Minibinder variants against a ChsH2 OB-fold protein

The target was the ChsH2 C-terminal OB-fold domain-containing protein from Pseudomonadota.

Target sequence: MKIIKRTDSHIRDTPGGMVLVATQAGGQPAQFPPIEFVHHDQPIEEIELGPTGSLYSFTVVHPGKDKPAYALAMVDFEPGVRAFGRLLFDGSPPAIESRVRVVPFALPDGTPDYAFQEQ

Starting minibinder sequence: MKIEYDPERGQLIIYFPPDDDGPYMDTNFKDNGKPPELVLNRANLRALIRIMERDGADESLVEQLKAALAQF

A model of the two together, with the target as the first chain:
């Protein structure tokens, strides 16, 4: 029995916009981030999330006096998967249950990543 | 901030009780009569730690979350 590490991306560009990539294995609920470690012969299904989802909750983090506040969101997608990430907005936070969009939000070193943005 | 691990659900629950010190995190969700809380599975907690390290969050807070990750 051998466990292997998957290297597939958690984000994907589509003609309709950026989506997240969830995975489902072995009758388990689909999950995001995608499964990293699997038994070598276990089938994995990829499931696209987005490009929009419903804002379930958000948290504003106040890390200290010398550091800017930032927001985090939990977002529900139609296949029943909840994803966690940065929440971007101008001015007031978006309403709970409003639509948010998956957008590119690169890491400081330029590695592609994602955030959720108010529409 | 109060952190509890629920092993039956594989979830970490972060509570933000009101007090005179002011909240460190402000969590908003649909009002269902329950206190505000942030509920994270293992993958969510790993993502939170990554975001906080990337953004230069307080080392003490990051270490509390890493200790919580070890409970999973």

All structures and binding effects described here were inferred by computation, not observed experimentally.

(1) The first variant gave the binder serine in place of Phe29, proline in place of Lys30 and glutamine in place of Arg54. Predicted affinity increased, and this became the baseline. The starting design had lacked a reliable docking position. Now loop residue Pro30 rested on target Tyr56 and Ile96, with Ser29 grazing the same patch, while Gln54 in the binder's helix hydrogen-bonded to target Arg86 and lay against target Leu107. Removing a positive charge near that arginine may have helped, although the three mutations were not separated.

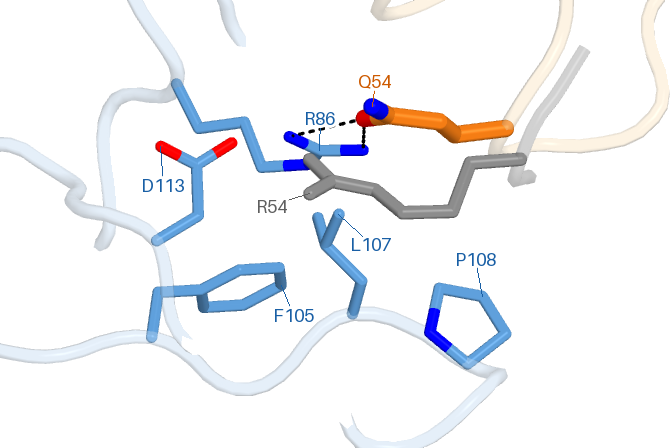
Glutamine in place of binder Arg54, near target Arg86 and Leu107, with the old side chain gray, the new one orange and target residues blue. Each close-up shows one of several predicted models, with close polar atoms joined by dashes; the description keeps to bonds found in a majority of the models.

(2) With phenylalanine in place of Met25 and valine in place of Leu38, the modelled interface deteriorated sharply, leaving no dependable pose. Met25, on the binder's third strand, had packed against target Thr59 and Val61; Leu38, on the fourth, had brushed target Thr59, Met74 and Phe84. A rigid ring may fit less well than flexible methionine, or the shorter valine may have left a gap.

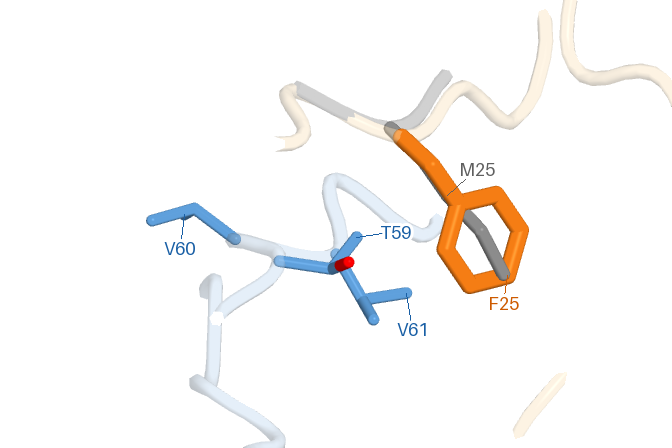
Phenylalanine in place of binder Met25, beside target Thr59, Val60 and Val61.

(3) Tyrosine in place of Leu38, phenylalanine in place of Leu40 and glutamate in place of Asp55 were together predicted to be harmful. The binder could no longer be placed with confidence. Leu40 had packed from the fourth strand onto target Met74 and Phe84, and helical Asp55 had formed a salt bridge with target Arg86. Since glutamate kept the charge, crowding by the two rings seemed the likelier cause.

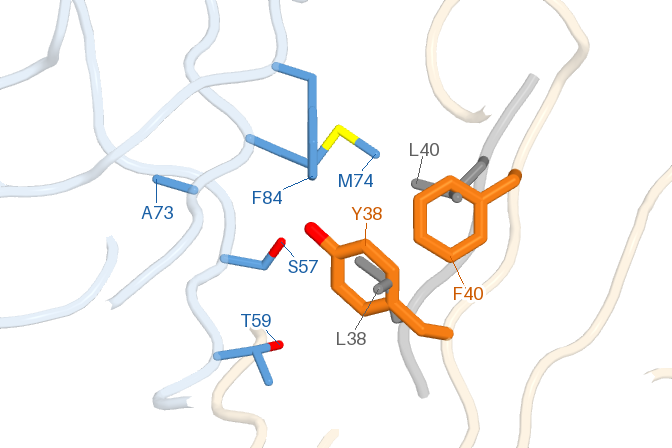
Tyrosine and phenylalanine in place of binder Leu38 and Leu40, near target Thr59, Met74 and Phe84.

(4) Alanine in place of Pro30 and glutamate in place of Ala47 were predicted to be harmless, though no advance on the baseline. Ala30 gave up target Ile96 but made a backbone hydrogen bond to target Tyr56. In the helix, Glu47 kept alanine's contact with target Phe84 and also reached target Pro33 and Tyr114, hydrogen-bonding to the latter. Binder Leu40 lost target Met74, and the gains and losses may have cancelled.

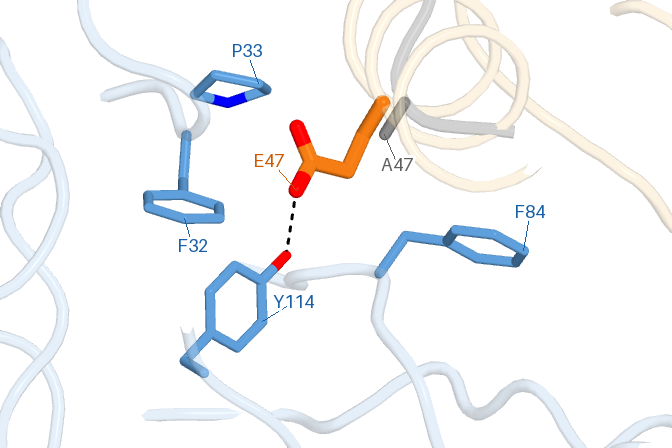
Glutamate in place of binder Ala47, among target Pro33, Phe84 and Tyr114.

(5) The next variant had histidine in place of Met25, valine in place of Ala47 and proline in place of Ile51. The predicted effect was strongly negative, and no credible pose remained. Ile51 had packed against target Leu72, Phe84, Gly85 and Arg86. Proline lacks a backbone hydrogen-bond donor and probably disturbed the helix carrying both this residue and position 47. Polar histidine may also have suited target Val61 poorly.

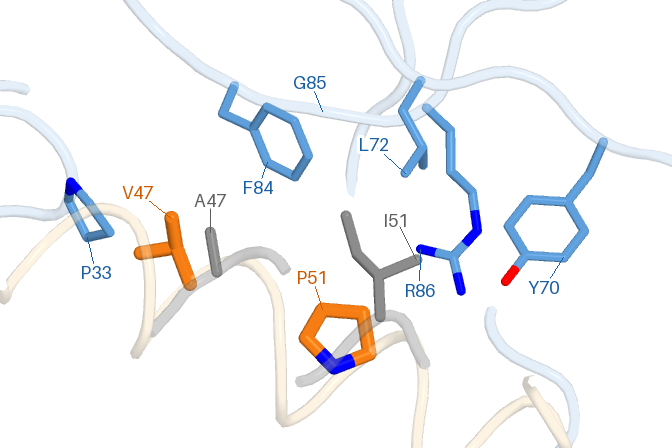
Proline and valine in place of binder Ile51 and Ala47, laid onto the earlier design's pose near target Pro33, Leu72, Phe84 and Arg86.

(6) Predicted affinity was essentially unchanged by valine in place of Thr27 and glutamate in place of Ala43. Valine kept threonine's branched shape on the third strand but surrendered its hydrogen bond to target Thr59, suggesting that the bond was dispensable. Helical Glu43, like alanine, only skimmed target Pro33. Elsewhere, binder Met52 gained target Val61, while binder Arg46 lost its salt bridge to target Glu36.

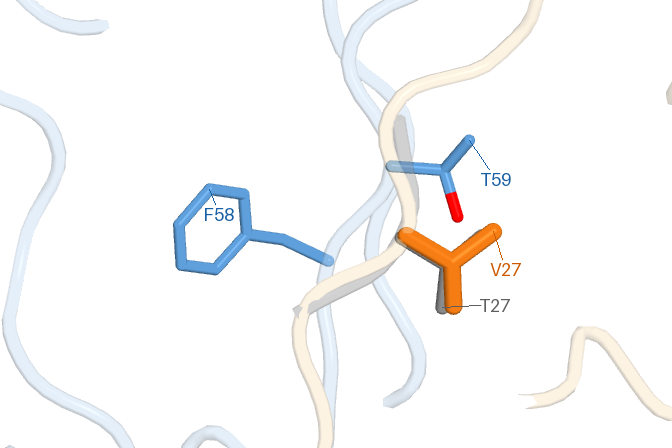
Valine in place of binder Thr27, beside target Phe58 and Thr59.

(7) When the helix received histidine in place of Arg50 and arginine in place of Gln54, predicted affinity decreased. The pose became uncertain. Arg50 had formed a salt bridge with target Asp113, despite lying near the like charge of target Arg86. The variant removed that bridge and replaced Gln54, a hydrogen-bond partner of the same arginine, with a positive side chain. Repulsion at position 54 would agree with the first variant.

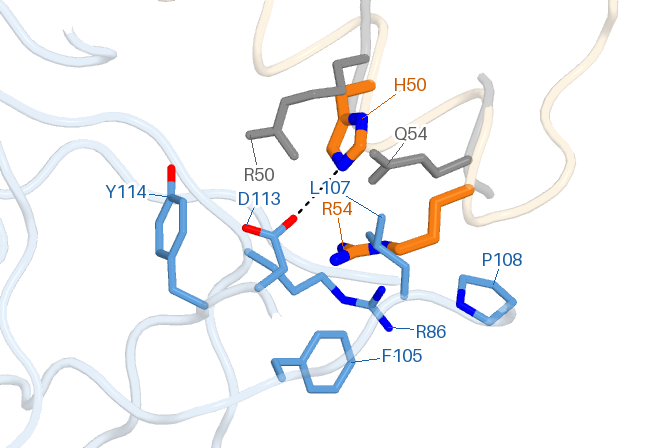
Arginine and histidine in place of binder Gln54 and Arg50, near target Arg86, Leu107 and Asp113.

(8) Alanine in place of Ser29, histidine in place of Leu38 and asparagine in place of Gln54 had a negative predicted effect. No trustworthy pose emerged. Asparagine retains glutamine's amide but is one carbon shorter, so it may have fallen short of target Arg86 and Leu107. Ser29 and Leu38 had touched the target only lightly, although their replacement could also have contributed.

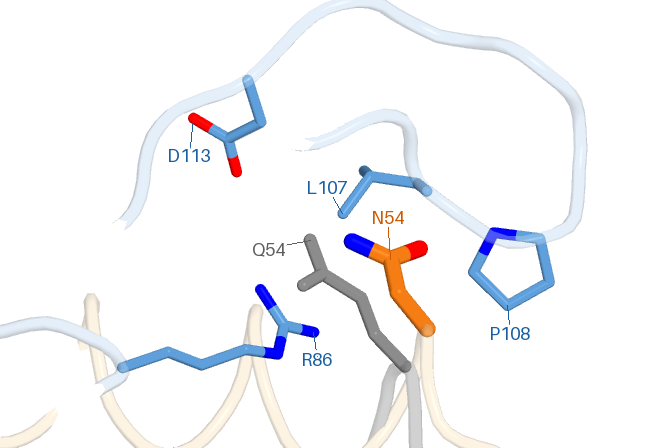
Asparagine in place of binder Gln54, near target Arg86, Leu107 and Pro108.

(9) The modelled interface deteriorated with phenylalanine in place of Tyr24 and isoleucine in place of Leu48. Tyr24, on the third strand, had packed on target His62 and paired with its backbone, and helical Leu48 had rested on target Phe84. Both mutations were conservative, and those contacts did not explain why the binder lost its defined position.

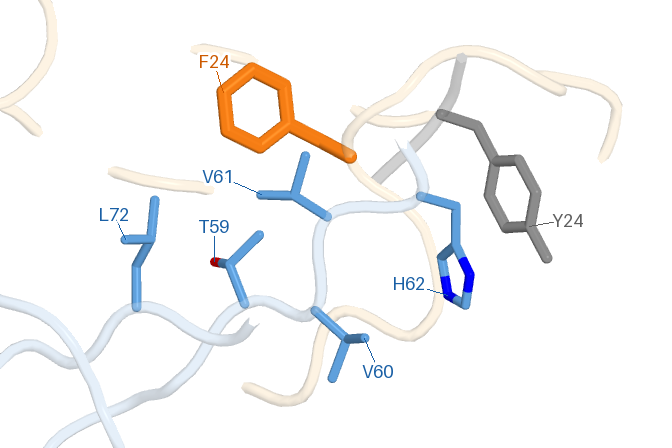
Phenylalanine in place of binder Tyr24, laid onto the earlier design's pose near target Val60, Val61 and His62.

(10) Tyrosine in place of Asp21 and serine in place of Thr27 were predicted to be harmful, with docking again unresolved. Loop residue Asp21 had no lasting target contact, whereas Thr27 had hydrogen-bonded to target Thr59. Because valine had been tolerated at position 27, a branched, strand-favoring side chain may have mattered more than the hydroxyl. An indirect effect of Tyr21 remained possible.

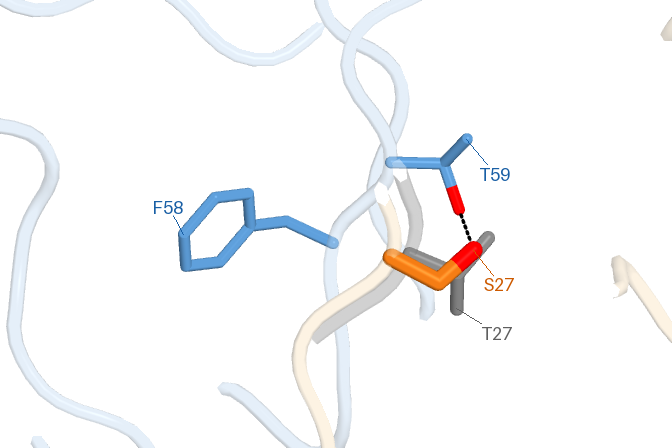
Serine in place of binder Thr27, beside target Phe58 and Thr59.

(11) Predicted affinity decreased for isoleucine in place of Met25, lysine in place of Thr27 and isoleucine in place of Leu40. The model found no convincing arrangement. The original strand residues had met target Thr59, Val61, Met74 and Phe84. Isoleucine kept the nonpolar character but moved bulk toward the backbone, and lysine was long and charged; any of these could have spoiled the fit.

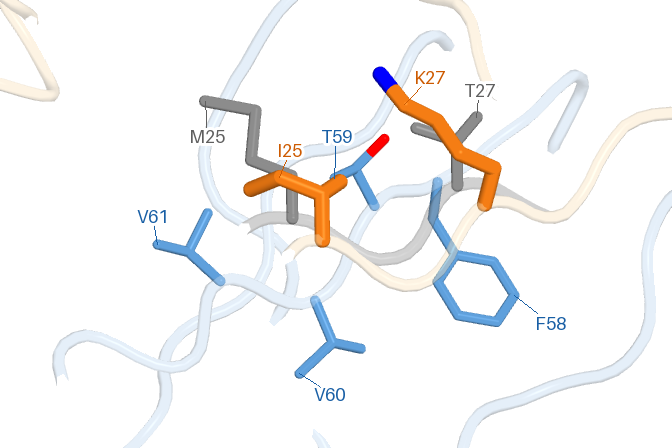
Isoleucine and lysine in place of binder Met25 and Thr27, along target Phe58 to Val61.

(12) With glutamate in place of both Asp26 and Asp55, the modelled interface improved greatly, and the variant became the baseline. On the third strand, Glu26 kept the backbone hydrogen bond to target Val60 and added packing and a hydrogen bond with target His62. Glu55 kept the salt bridge to target Arg86 and gained target Tyr70, while binder Ile51 exchanged target Phe84 and Gly85 for that same tyrosine. An extra methylene apparently gave each acid useful reach, which also suggested that the rings had been the trouble in variant 3.

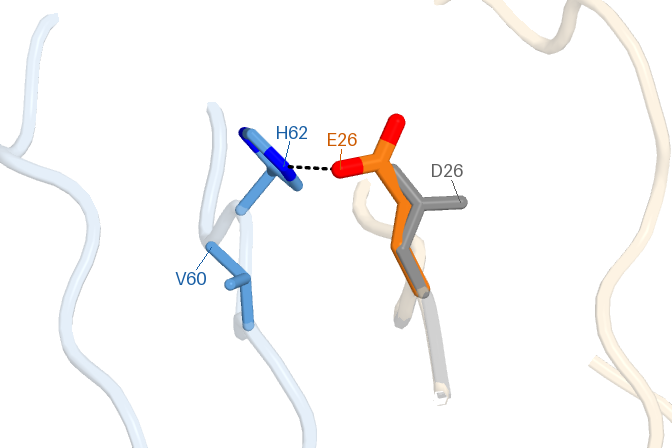
Glutamate in place of binder Asp26, beside target Val60 and His62.

(13) Leucine in place of Arg50, glycine in place of Ala57 and tyrosine in place of Asp58 had a neutral predicted effect and were not retained. Arg50 by now had no stable partner, whereas Leu50 packed on target Leu107 and Pro108. In the loop after the helix, Gly57 remained peripheral, and Tyr58 traded a salt bridge with target Lys65 for contacts with target Val61 and His62. Losses elsewhere, including the bridge from binder Arg46 to target Glu36, perhaps offset the new packing.

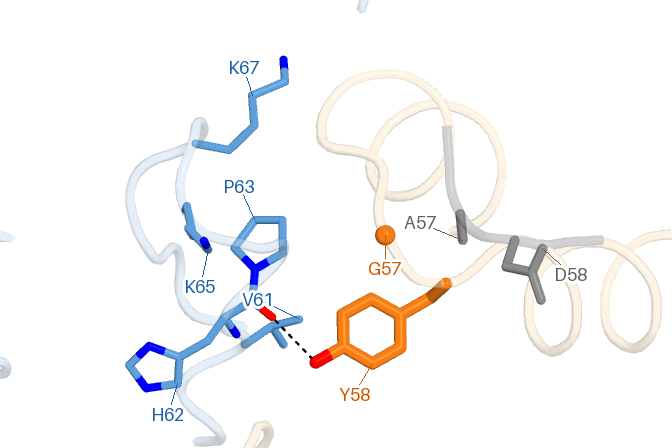
Tyrosine and glycine in place of binder Asp58 and Ala57, near target Val61, His62, Lys65 and Lys67.

(14) Aspartate in place of Glu26 and phenylalanine in place of Ser29, both reversions, caused a large decrease in predicted affinity. Asp26 still paired with the backbone of target Val60 but no longer reached target His62. Phe29 packed on target Ser57, evidently without compensating. The result supported the longer acid at position 26, although the bulky loop residue may have shared responsibility.

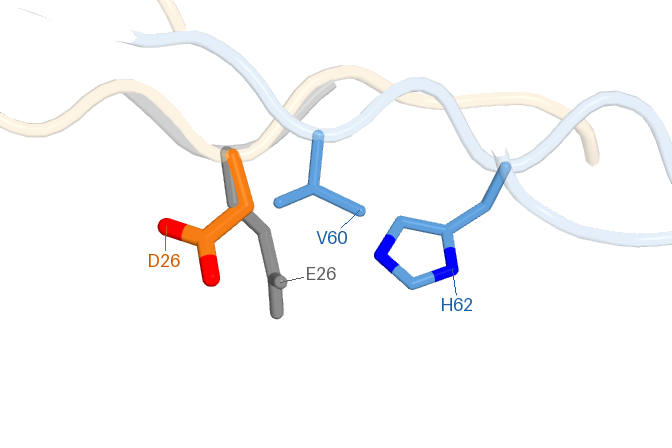
Aspartate in place of binder Glu26, beside target Val60 and His62.

(15) Isoleucine in place of Met25, lysine in place of Leu38 and lysine in place of Glu55 were predicted to be very harmful. No settled pose survived. Glu55 had paired with target Arg86 and packed on target Tyr70, so reversing its charge probably turned attraction into repulsion. The other mutations altered two nonpolar side chains that had rested on target Thr59.

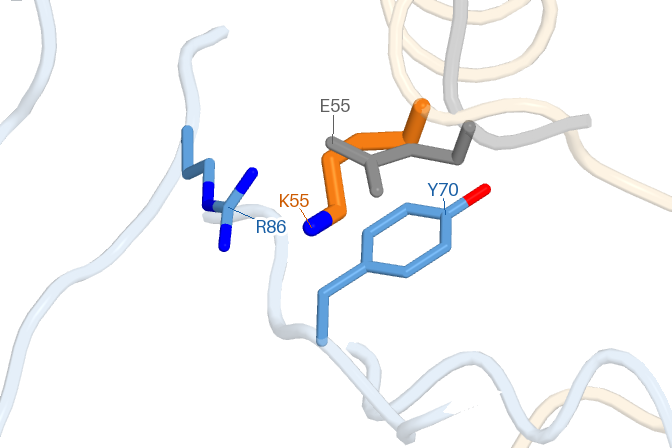
Lysine in place of binder Glu55, near target Tyr70 and Arg86.

(16) For glutamine in place of Pro23 and isoleucine in place of Ala47, the predicted effect was strongly positive, and both entered the baseline. Loop residue Gln23 packed on target Pro63, as proline had. Ile47 kept target Phe84 and extended to target Pro33. Glutamate had reached both without net benefit, so a nonpolar side chain plausibly suited these rings better, though a more flexible loop at position 23 could also have helped.

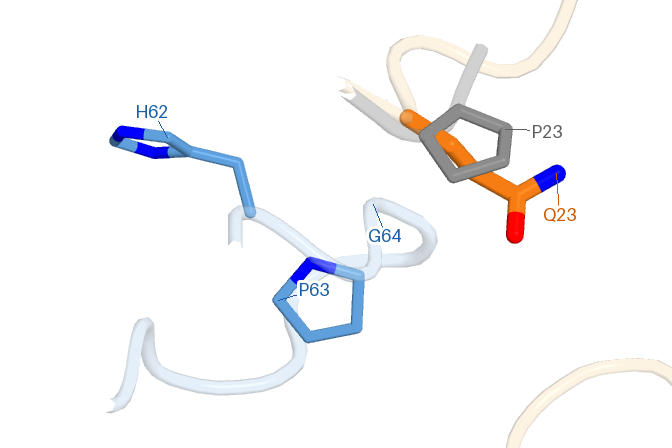
Glutamine in place of binder Pro23, near target His62, Pro63 and Gly64.

(17) Predicted affinity decreased steeply with serine in place of Leu38 and glutamine in place of Asp58. Ser38 merely grazed target Met74, losing leucine's light contacts with target Thr59 and Phe84. Gln58 lost the salt bridge to target Lys65 and, unlike the earlier tyrosine, found no substitute partner. Leu38 may also have supported the binder's own fold. A regained bridge from binder Arg50 to target Asp113 did not compensate.

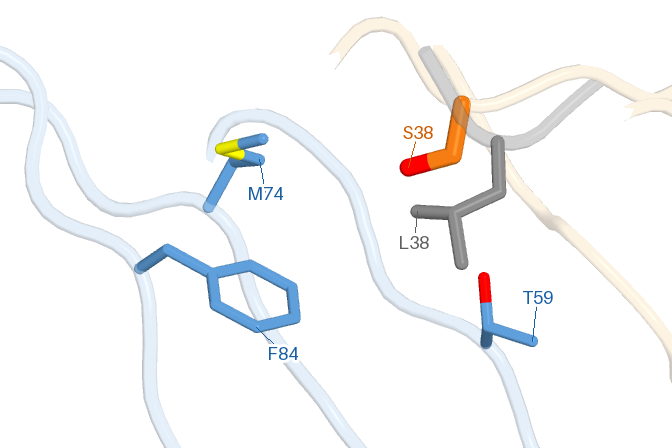
Serine in place of binder Leu38, near target Thr59, Met74 and Phe84.

(18) Isoleucine in place of Glu4 and glutamine in place of Phe16 had a negative predicted effect. Neither position, on the first strand and in a loop respectively, contacted the target steadily before or after. Binder Gln23 lost target Pro63 while binder Tyr24 gained it, along with target Val61. These shifts offered no clear explanation, and the effect may have come through the binder's fold.

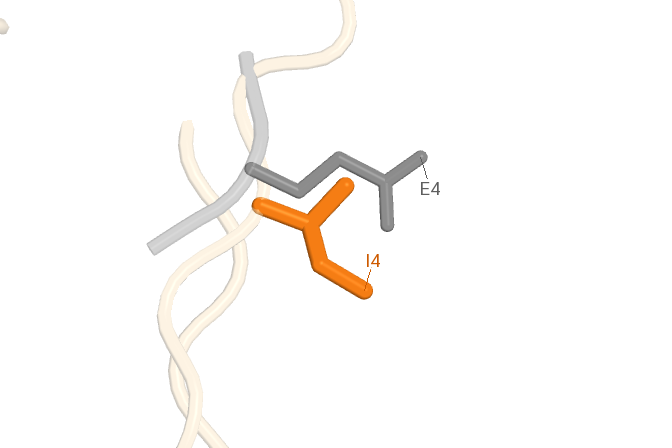
Isoleucine in place of binder Glu4, with no target residue close enough to be drawn.

The best design was variant 16, which also carried the mutations of variants 1 and 12. It had a confidently modelled interface and was predicted to bind far better than the start.

Final sequence: MKIEYDPERGQLIIYFPPDDDGQYMETNSPDNGKPPELVLNRANLRILIRIMEQEGADESLVEQLKAALAQF

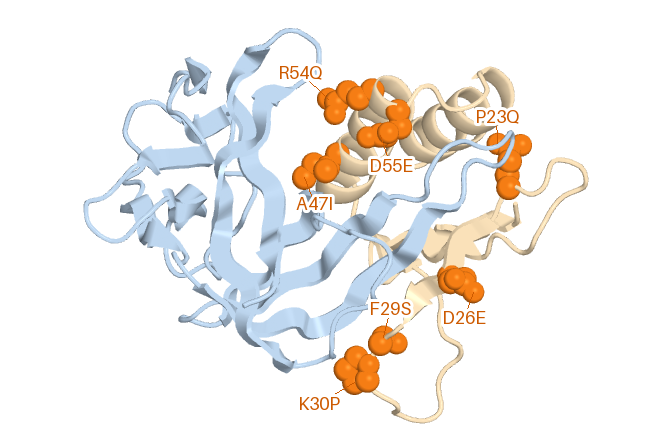
The final complex, with the target pale blue, the binder pale orange and side chains that differ from the start shown as orange spheres.

The predictions favored a binder strand whose backbone paired, at positions 24, 26 and 28, with target His62, Val60 and Phe58. Along it they preferred methionine at 25, glutamate long enough to reach target His62 at 26, and a small branched residue at 27. They also favored nonpolar binder residues at 40, 47 and 48 around target Phe84, and isoleucine at 51 against target Tyr70 and Leu72. Target Arg86 was best met by binder Gln54 and Glu55, while binder Arg46 and Asp58 supplied complementary charges for target Glu36 and Lys65.

The predictions disfavored positive charge at binder positions 54 and 55, proline at 51, shorter side chains at 26 and 54, and replacement of Met25, Leu38 or Leu40. Because mutations were always made in groups, each of these preferences remained an inference.